# Design review: a nanobody against a Bradyrhizobium DUF6894 protein

The target is a DUF6894 domain-containing protein from Bradyrhizobium.

Target sequence: MRTYYFDMKDGVPARDRVGLAFASDADAIRHSELMAKQIRDRQPIGDVDRHIVIVDDLGKEIHRQAIYPGGV

Starting nanobody (VHH), numbered sequentially along the chain: QVQLQESGGGLVQAGGSLRLSCAASGIISVIITMAWYRQTPGKQRERIAIITLGGYTHYVDSVKGRFTISRDDAKNTMYLQMNSLIPEDTAVYYCNLRVYRGGRFEDFWGRGTQVTVSS

Structure prediction before any mutation:
């Protein structure tokens, strides 16, 4: 189990200070995908540059999940 | 505005069970996680159980196997089933929601419910 932090990409490092424990990077990534889908389902119009950023407990960025993929 | 209402606390004898509920009302955009915290006098508030959108759960070791968190998304309600209670479980229990709102993650808290376990 490792702790992962989920934050919003906007250039300022306002990190999730609590985090979530997952057994793997893949599980954390799946969580971010579900977050993005739920946000899109409730708010179908939004900032196409907004990303969920996943950072592991060693400070390494492991994934960026677009909330609105395919923006033009 | 988001409002959280906890219920199910009270006095129980050691070995007993309680079920806490946390009902959310108001305009809620997207609920990311739901969690239970507890606090004893003189100590910091501790997250003891969390449940995510995908149903992933995590517990601190002191409650693992005795407490079960669940959520009912249709009712915007989460539950904490507490079994095999011991006096050390005596605390104020708080529910927490983390939501996505206005392009940011925000936390909302209940007012707390007292659980007292007598020996």
């Amino acid at each position: 189990m490792r702790t992962y932090y989920f934050d919003m990409k906007d250039g300022v490092p306002a990190r999730d200070r609590v985090g979530l424990a997952f057994a793997s990077d893949a599980d954390a990534i799946r969580h971010s995908e579900l977050m993005a889908k739920q946000i899109r389902d409730r708010q179908p119009i939004g900032d196409v540059d907004r990303h969920i950023v996943i950072v592991d407990d060693l400070g390494k960025e492991i994934h960026r999940q677009a909330i609105y993929p395919g923006g033009v | 505005q988001v409002q959280l209402q906890e219920s199910g606390g009270g006095l129980v004898q050691a070995g007993g069970s309680l079920r806490l509920s946390c009902a959310a009302s108001g305009i809620i955009s997207v609920i990311i996680t739901m969690a239970w915290y507890r606090q004893t006098p003189g100590k910091q508030r501790e997250r003891i159980a969390i449940i995510t959108l995908g149903g992933y759960t995590h517990y601190v070791d002191s409650v693992k196997g005795r407490f079960t968190i669940s959520r009912d998304d249709a009712k915007n309600t989460m539950y904490l089933q507490m079994n095999s209670l011991i006096p050390e479980d005596t605390a104020v229990y708080y529910c927490n929601l983390r939501v996505y709102r206005g392009g940011r993650f925000e936390d909302f808290w209940g007012r707390g419910t007292q659980v007292t376990v007598s020996s």

All structures and binding effects described here are computed predictions, and none is a laboratory measurement.

## CDR1 and CDR3 around the target's M8, D16 and M35

The first mutant is I32D+F105Y. The binder's I32, in CDR1, rests on M35 in the target's helix, while F105, in CDR3, lies against target D7, M8 and M35. Applied to the starting design, the pair is predicted to disfavor binding, so the start remains the parent sequence, the best design so far and the base for the next swap. The mutant cannot be placed reliably on the target. Burying an aspartate against methionine is a plausible cost, but this comparison cannot separate the two swaps.

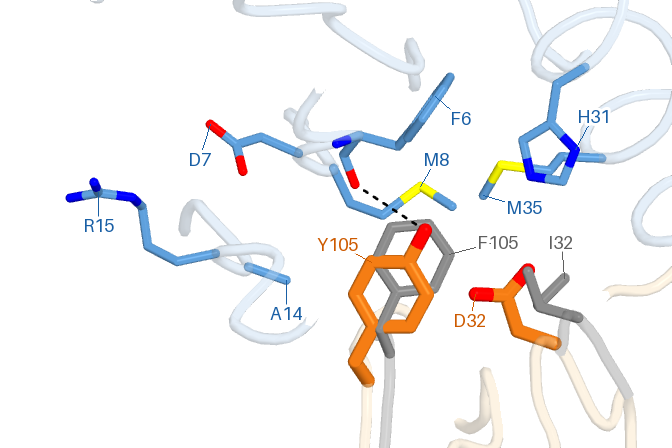
I32D+F105Y near target F6, M8, H31 and M35, with old side chains in gray, new ones in orange and target residues in blue. In every panel, a dashed line is a polar contact in that particular model; some don't hold up in repeat predictions, and the text doesn't count them.

Y100G removes a CDR3 ring that contacts target M8, I39, Q43 and I67. Versus the parent sequence, Y100G is predicted to bind worse and is dropped. No dependable model of the complex emerges. Glycine probably leaves this largely nonpolar patch uncovered, and it may also loosen the loop.

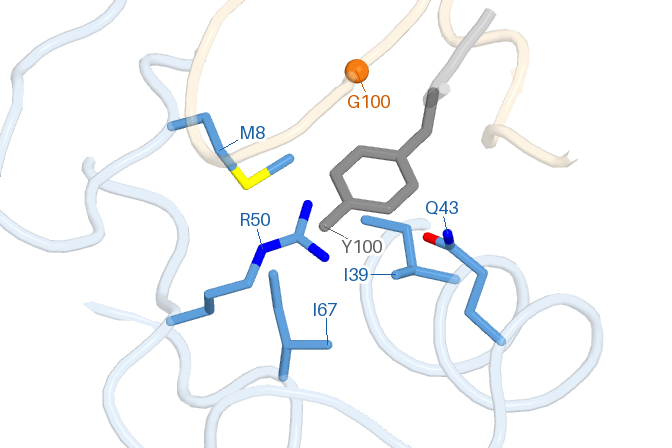
Y100G with target M8, I39, Q43, R50 and I67.

R98I replaces the CDR3 arginine that forms a salt bridge with D16 in a target loop. Compared with the parent sequence, it produces looser predicted binding and is not kept. Its position on the target is uncertain, but isoleucine cannot pair with a carboxylate, so the lost charge is a likely cause.

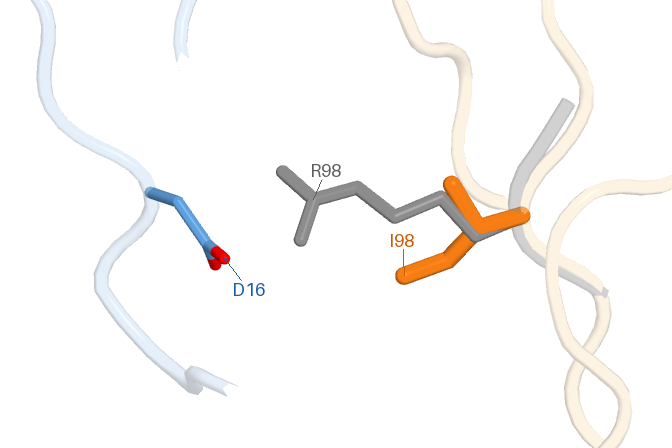
R98I, laid onto the earlier design's pose, with target D16.

G103S adds a small polar side chain in CDR3, where the glycine only grazes target M8 and R50. With G103S in place, computed binding is about the same as for the parent sequence, which stays unchanged. The serine brushes the same residues just as lightly, suggesting that it fits but has little to engage.

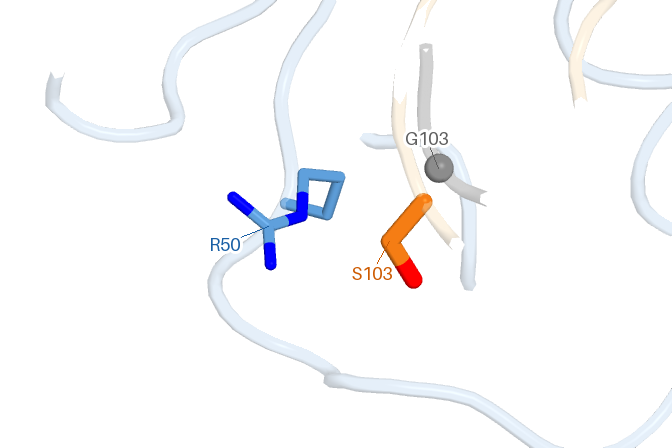
G103S with target R50.

T33S+F105Y trims a CDR1 threonine that scarcely reaches target L20 and adds a hydroxyl to the ring lying on target D7, M8 and M35. The prediction flags this mutant as probably tighter than the parent sequence, and both swaps carry forward.

The binder's Y105 hydrogen-bonds to the backbone of F6, in a target strand, and sits against target M8, R15, D16 and M35. Binder S33 remains marginal. Elsewhere, binder T52 trades target H31 for F22, binder Y56 gains a hydrogen bond to the target's A23 backbone, and binder H58 reaches target M1. Binder R47 loses its bond to the target's G19 backbone, and binder I50 leaves target L20.

Tyrosine keeps an aromatic ring while satisfying a backbone polar group, which is an attractive explanation, though neither swap is tested alone. The result also makes I32D the likelier liability in the first mutant.

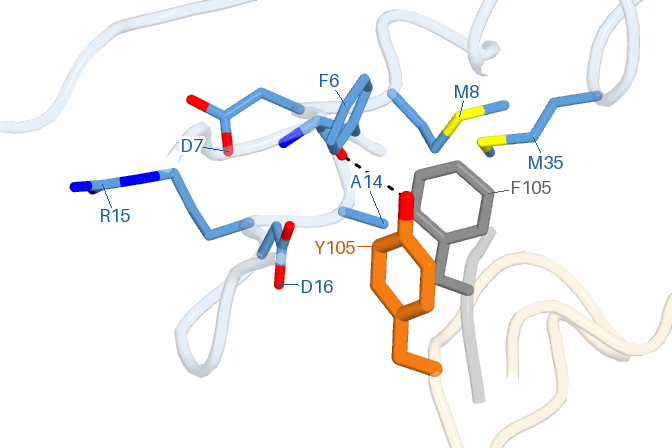
F105Y with target F6, M8, R15, D16 and M35.

## The target's helix and neighboring strands

V30R puts a long, charged side chain in CDR1, where valine nestles against Q38, I39 and R42 of the target's helix. In this mutant, the modelled interaction is greatly weakened relative to the parent sequence, which is retained. No bound arrangement is predicted with confidence. Arginine may be too large for the site and may be repelled by target R42.

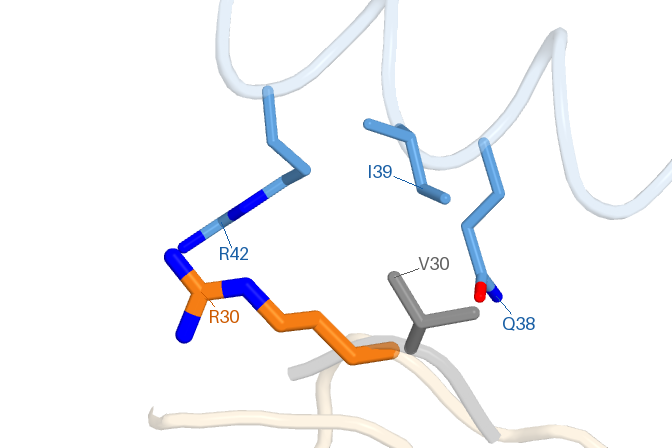
V30R with target Q38, I39 and R42.

Y100R exchanges the CDR3 tyrosine, which now touches target M8 and I39 and hydrogen-bonds to target D10. Applied to the parent sequence, it is predicted to disfavor binding strongly and is discarded. Its contacts cannot be assigned. Although arginine could in principle pair with target D10, this result and Y100G together suggest that the ring's nonpolar surface matters more.

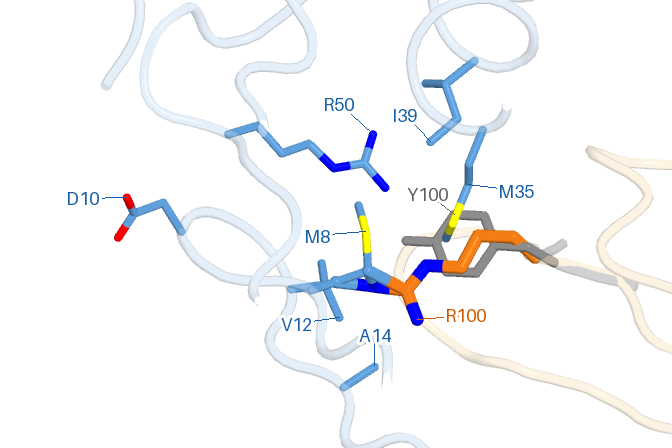
Y100R with target M8, D10, M35, I39 and R50.

L53N changes a CDR2 leucine that leans on the target's helix at L34, M35 and Q38. Versus the parent sequence, L53N is expected to bind far worse, so leucine stays. The mutant has no trustworthy placement. Asparagine is close to leucine in size but polar, and it probably pays to shed water against target L34 and M35 with little in return.

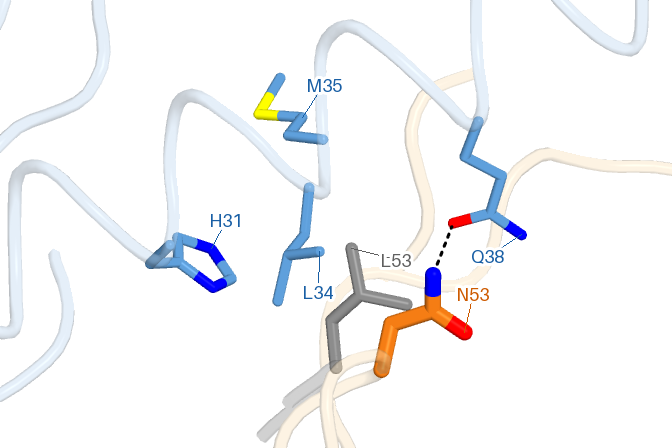
L53N with target H31, L34, M35 and Q38.

Y100E+Y105L replaces both CDR3 tyrosines. The binder's Y100 contacts target M8, I39 and D10, while its Y105 bonds to the target's F6 backbone and lies against M8, R15, D16 and M35. Compared with the parent sequence, the pair produces much looser predicted binding and is rejected. The geometry of the complex is unresolved. Glutamate brings charge to a greasy patch near the target's acidic D10, and leucine has no hydroxyl to offer, so either or both could be responsible.

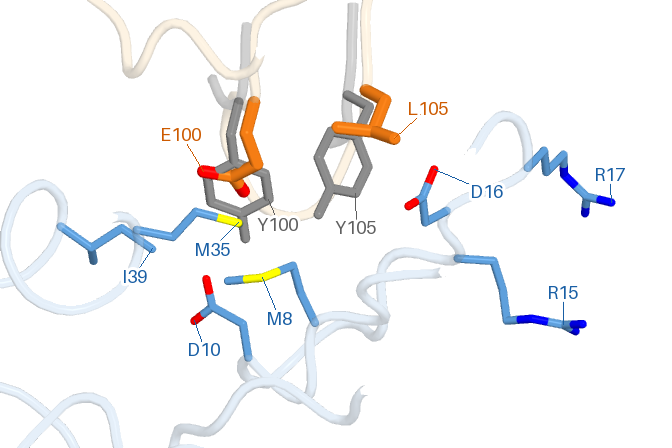
Y100E+Y105L, laid onto the earlier design's pose, with target M8, D10, R15, D16, M35 and I39.

S33G+Y100R removes the CDR1 serine that skims target L20 and again puts arginine where tyrosine meets target M8, I39 and D10. With both swaps in place, computed binding is far weaker than for the parent sequence, and neither is kept. There is no reliable structure to inspect. Y100R alone gives a large predicted loss, so S33G evidently does not rescue it, and its own effect remains unknown.

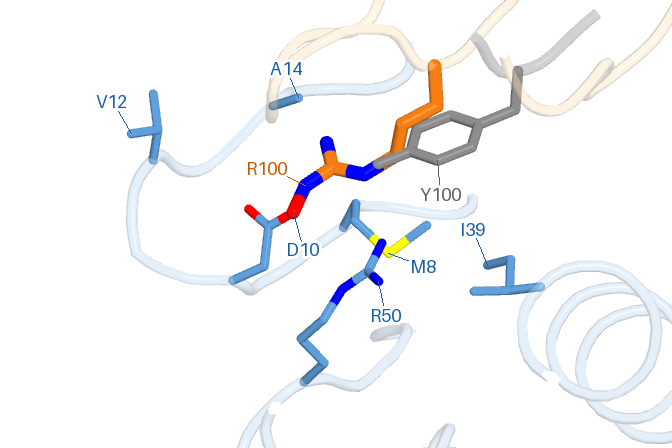
Y100R from the S33G+Y100R mutant, with target M8, D10, I39 and R50.

Y105H substitutes a smaller, more polar ring for the tyrosine that bonds to the target's F6 backbone and contacts its M8, R15, D16 and M35. The prediction flags Y105H as probably much looser than the parent sequence, so tyrosine stays. The binding mode is uncertain. Histidine is probably too short to make the same hydrogen bond and less suited to methionine neighbors, which suggests that aromatic character alone is not enough here.

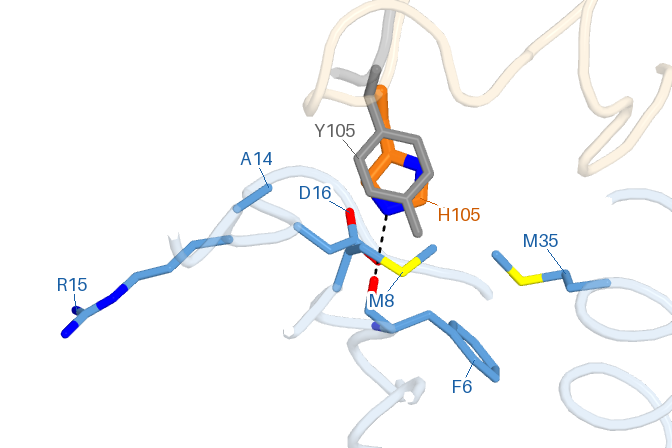
Y105H with target F6, M8, R15, D16 and M35.

Y56N+Y100S turns two tyrosines into small polar residues. In CDR2, Y56 covers target M1, F22 and A23 and hydrogen-bonds to the A23 backbone, while in CDR3, Y100 meets target M8, I39 and D10. In this mutant, the modelled interaction is sharply weakened, and the parent sequence stands. No convincing complex is obtained. The other replacements of binder Y100 also accompany losses, so Y100S may be sufficient to explain this one, and the cost of Y56N cannot be read from it.

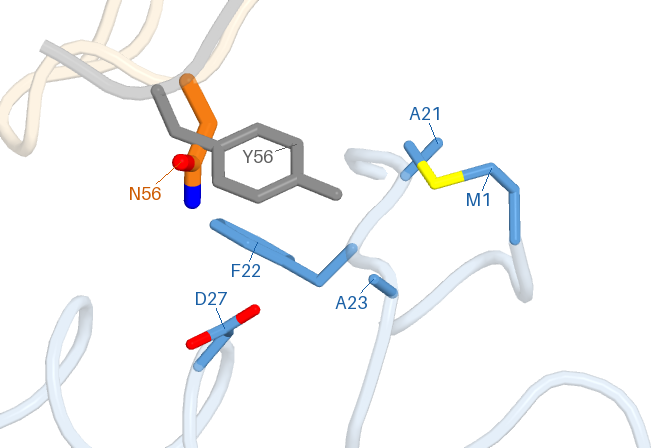
Y56N from the Y56N+Y100S mutant, with target M1, A21, F22, A23 and D27.

## The CDR loops along the target's R42, A21 and F6

S29G removes the side chain of a CDR1 serine whose backbone hydrogen-bonds to target R42. Applied to the parent sequence, S29G is predicted to favor binding and is carried forward. Glycine keeps that backbone bond. Farther off, binder Y56 gains a hydrogen bond to target D27 and loses touch with target M1, while binder Y100 picks up target M35. Glycine allows backbone angles that serine resists, which may let CDR1 settle more comfortably, but the local contacts do not explain the gain.

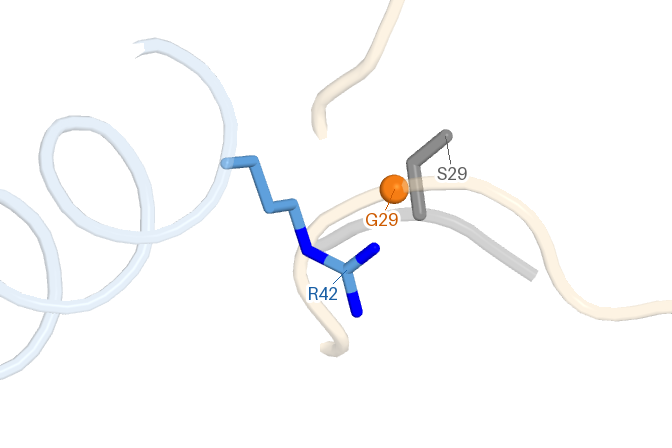
S29G with target R42.

T52K lengthens a CDR2 residue that rests on L20 in a target strand. Versus the parent sequence, T52K is predicted to bind about equally well and is not adopted. The lysine lies along target L20 and F22 and hydrogen-bonds to the target's A21 backbone. The cost of ordering and partly desolvating a flexible, charged side chain may cancel the value of these added contacts.

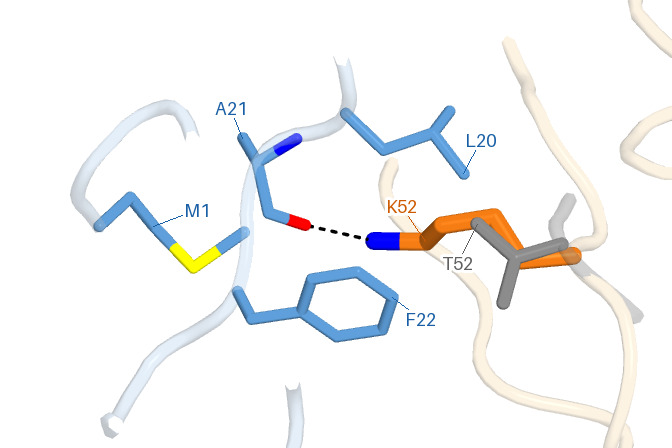
T52K with target M1, L20, A21 and F22.

V30R+Y105N changes the valine on target Q38, I39 and R42, along with the tyrosine that bonds to the target's F6 backbone and now touches its R15, D16 and M35. Compared with the parent sequence, the pair produces far looser computed binding and is set aside. The mutant's position is too uncertain to give contacts. V30R alone is very costly in an earlier parent sequence, so the share of Y105N is unknown, although asparagine lacks both the reach and the ring of tyrosine.

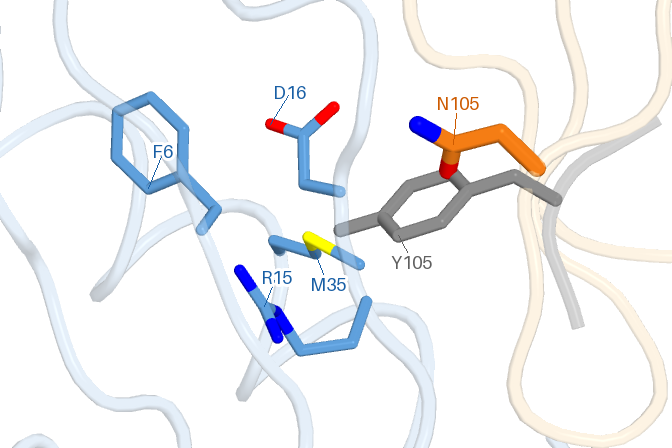
Y105N from the V30R+Y105N mutant, laid onto the earlier design's pose, with target F6, R15, D16 and M35.

H58Q replaces a CDR2 histidine that sits against target M1. With H58Q in place, predicted binding is weaker than for the parent sequence, so histidine stays. The glutamine contacts target A21 and hydrogen-bonds to its backbone, and the binder shifts on the target. Binder V30 trades target Q38 for Q43, while binder I32 and R47 gain target I39 and V18, respectively. Binder G29 loses its bond to target R42, and binder L53 leaves target H31. The new hydrogen bond seems to come at the price of a poorer fit along the helix.

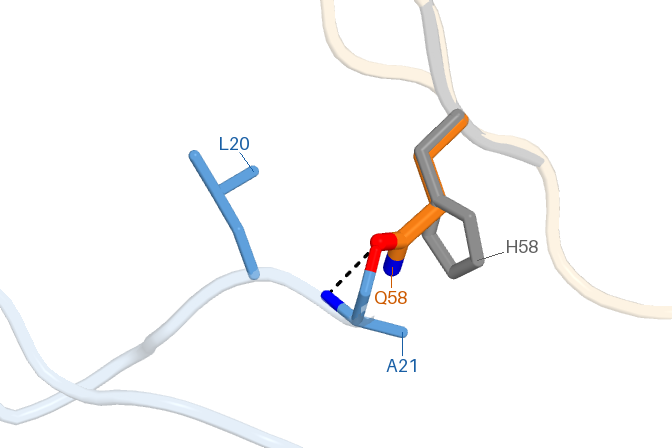
H58Q, with the old binder laid onto the new pose, beside target L20 and A21.

V99A shortens a CDR3 valine that has no consistent contact with the target. The prediction flags V99A as probably tighter than the parent sequence, and it is kept. Alanine makes no lasting contact either, while binder Y56 regains target M1 and gives up its bond to target D27. These contacts do not explain the improvement. A smaller side chain between the binder's R98 and Y100 may help the loop take its bound shape.

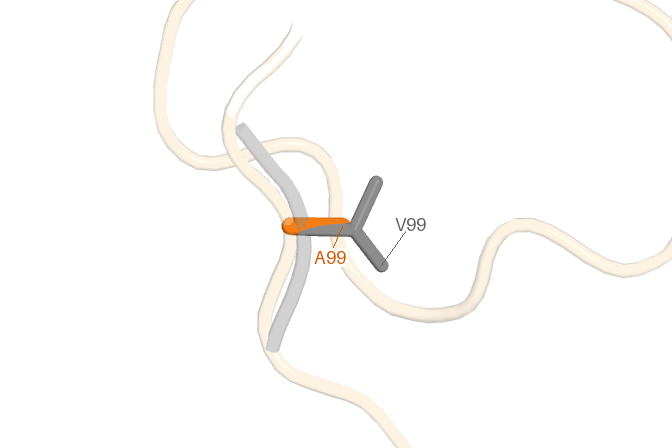
V99A, with no target residue close enough to be drawn.

## The interface as a whole

The best design overall is S29G+T33S+V99A+F105Y. It is predicted to bind far better than the start, and its interface is modelled with confidence.

Final sequence: QVQLQESGGGLVQAGGSLRLSCAASGIIGVIISMAWYRQTPGKQRERIAIITLGGYTHYVDSVKGRFTISRDDAKNTMYLQMNSLIPEDTAVYYCNLRAYRGGRYEDFWGRGTQVTVSS

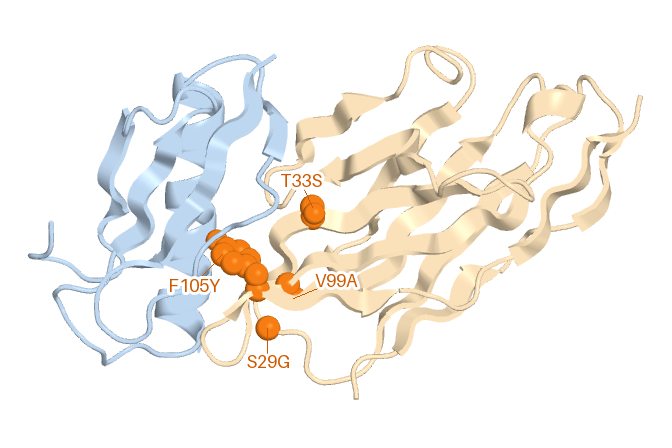
The whole final complex, with the target in pale blue, the binder in pale orange and side chains that differ from the start as orange spheres.

The predictions favor nonpolar side chains along the target's helix: binder V30 against target Q38, I39 and R42, binder L53 against target L34, M35 and Q38, and binder I32 against target M35. V30R and L53N each carry a large predicted penalty. The case against I32D is less direct because it comes from a double swap.

In CDR3, they favor tyrosine at both 100 and 105. Binder Y100 covers target M8, M35 and I39 and ends up hydrogen-bonded to target R50. Its polar partner varies between models, so the ring is probably the essential part. Binder Y105 reaches the target's F6 backbone while lying against its R15, D16 and M35, and even histidine is a poor substitute. Arginine is preferred to isoleucine at binder position 98, although the final model places it against target V18 without the initial salt bridge.

In CDR2, the favored design keeps Y56 on the target's M1, F22 and A23 backbone, though Y56 is never swapped alone, and it keeps H58 on target M1. T52K in this loop and G103S in CDR3 are tolerated without predicted benefit. Smaller residues are favored at binder positions 29 and 99, perhaps through loop shape, while the separate value of T33S is unknown.

Overall, the predictions favor preserving the nonpolar and aromatic contacts around target M35 and I39 and making small changes beside them. They argue against putting charged or polar side chains on those helix contacts, removing either CDR3 tyrosine, or accepting a new hydrogen bond that displaces the rest of the interface.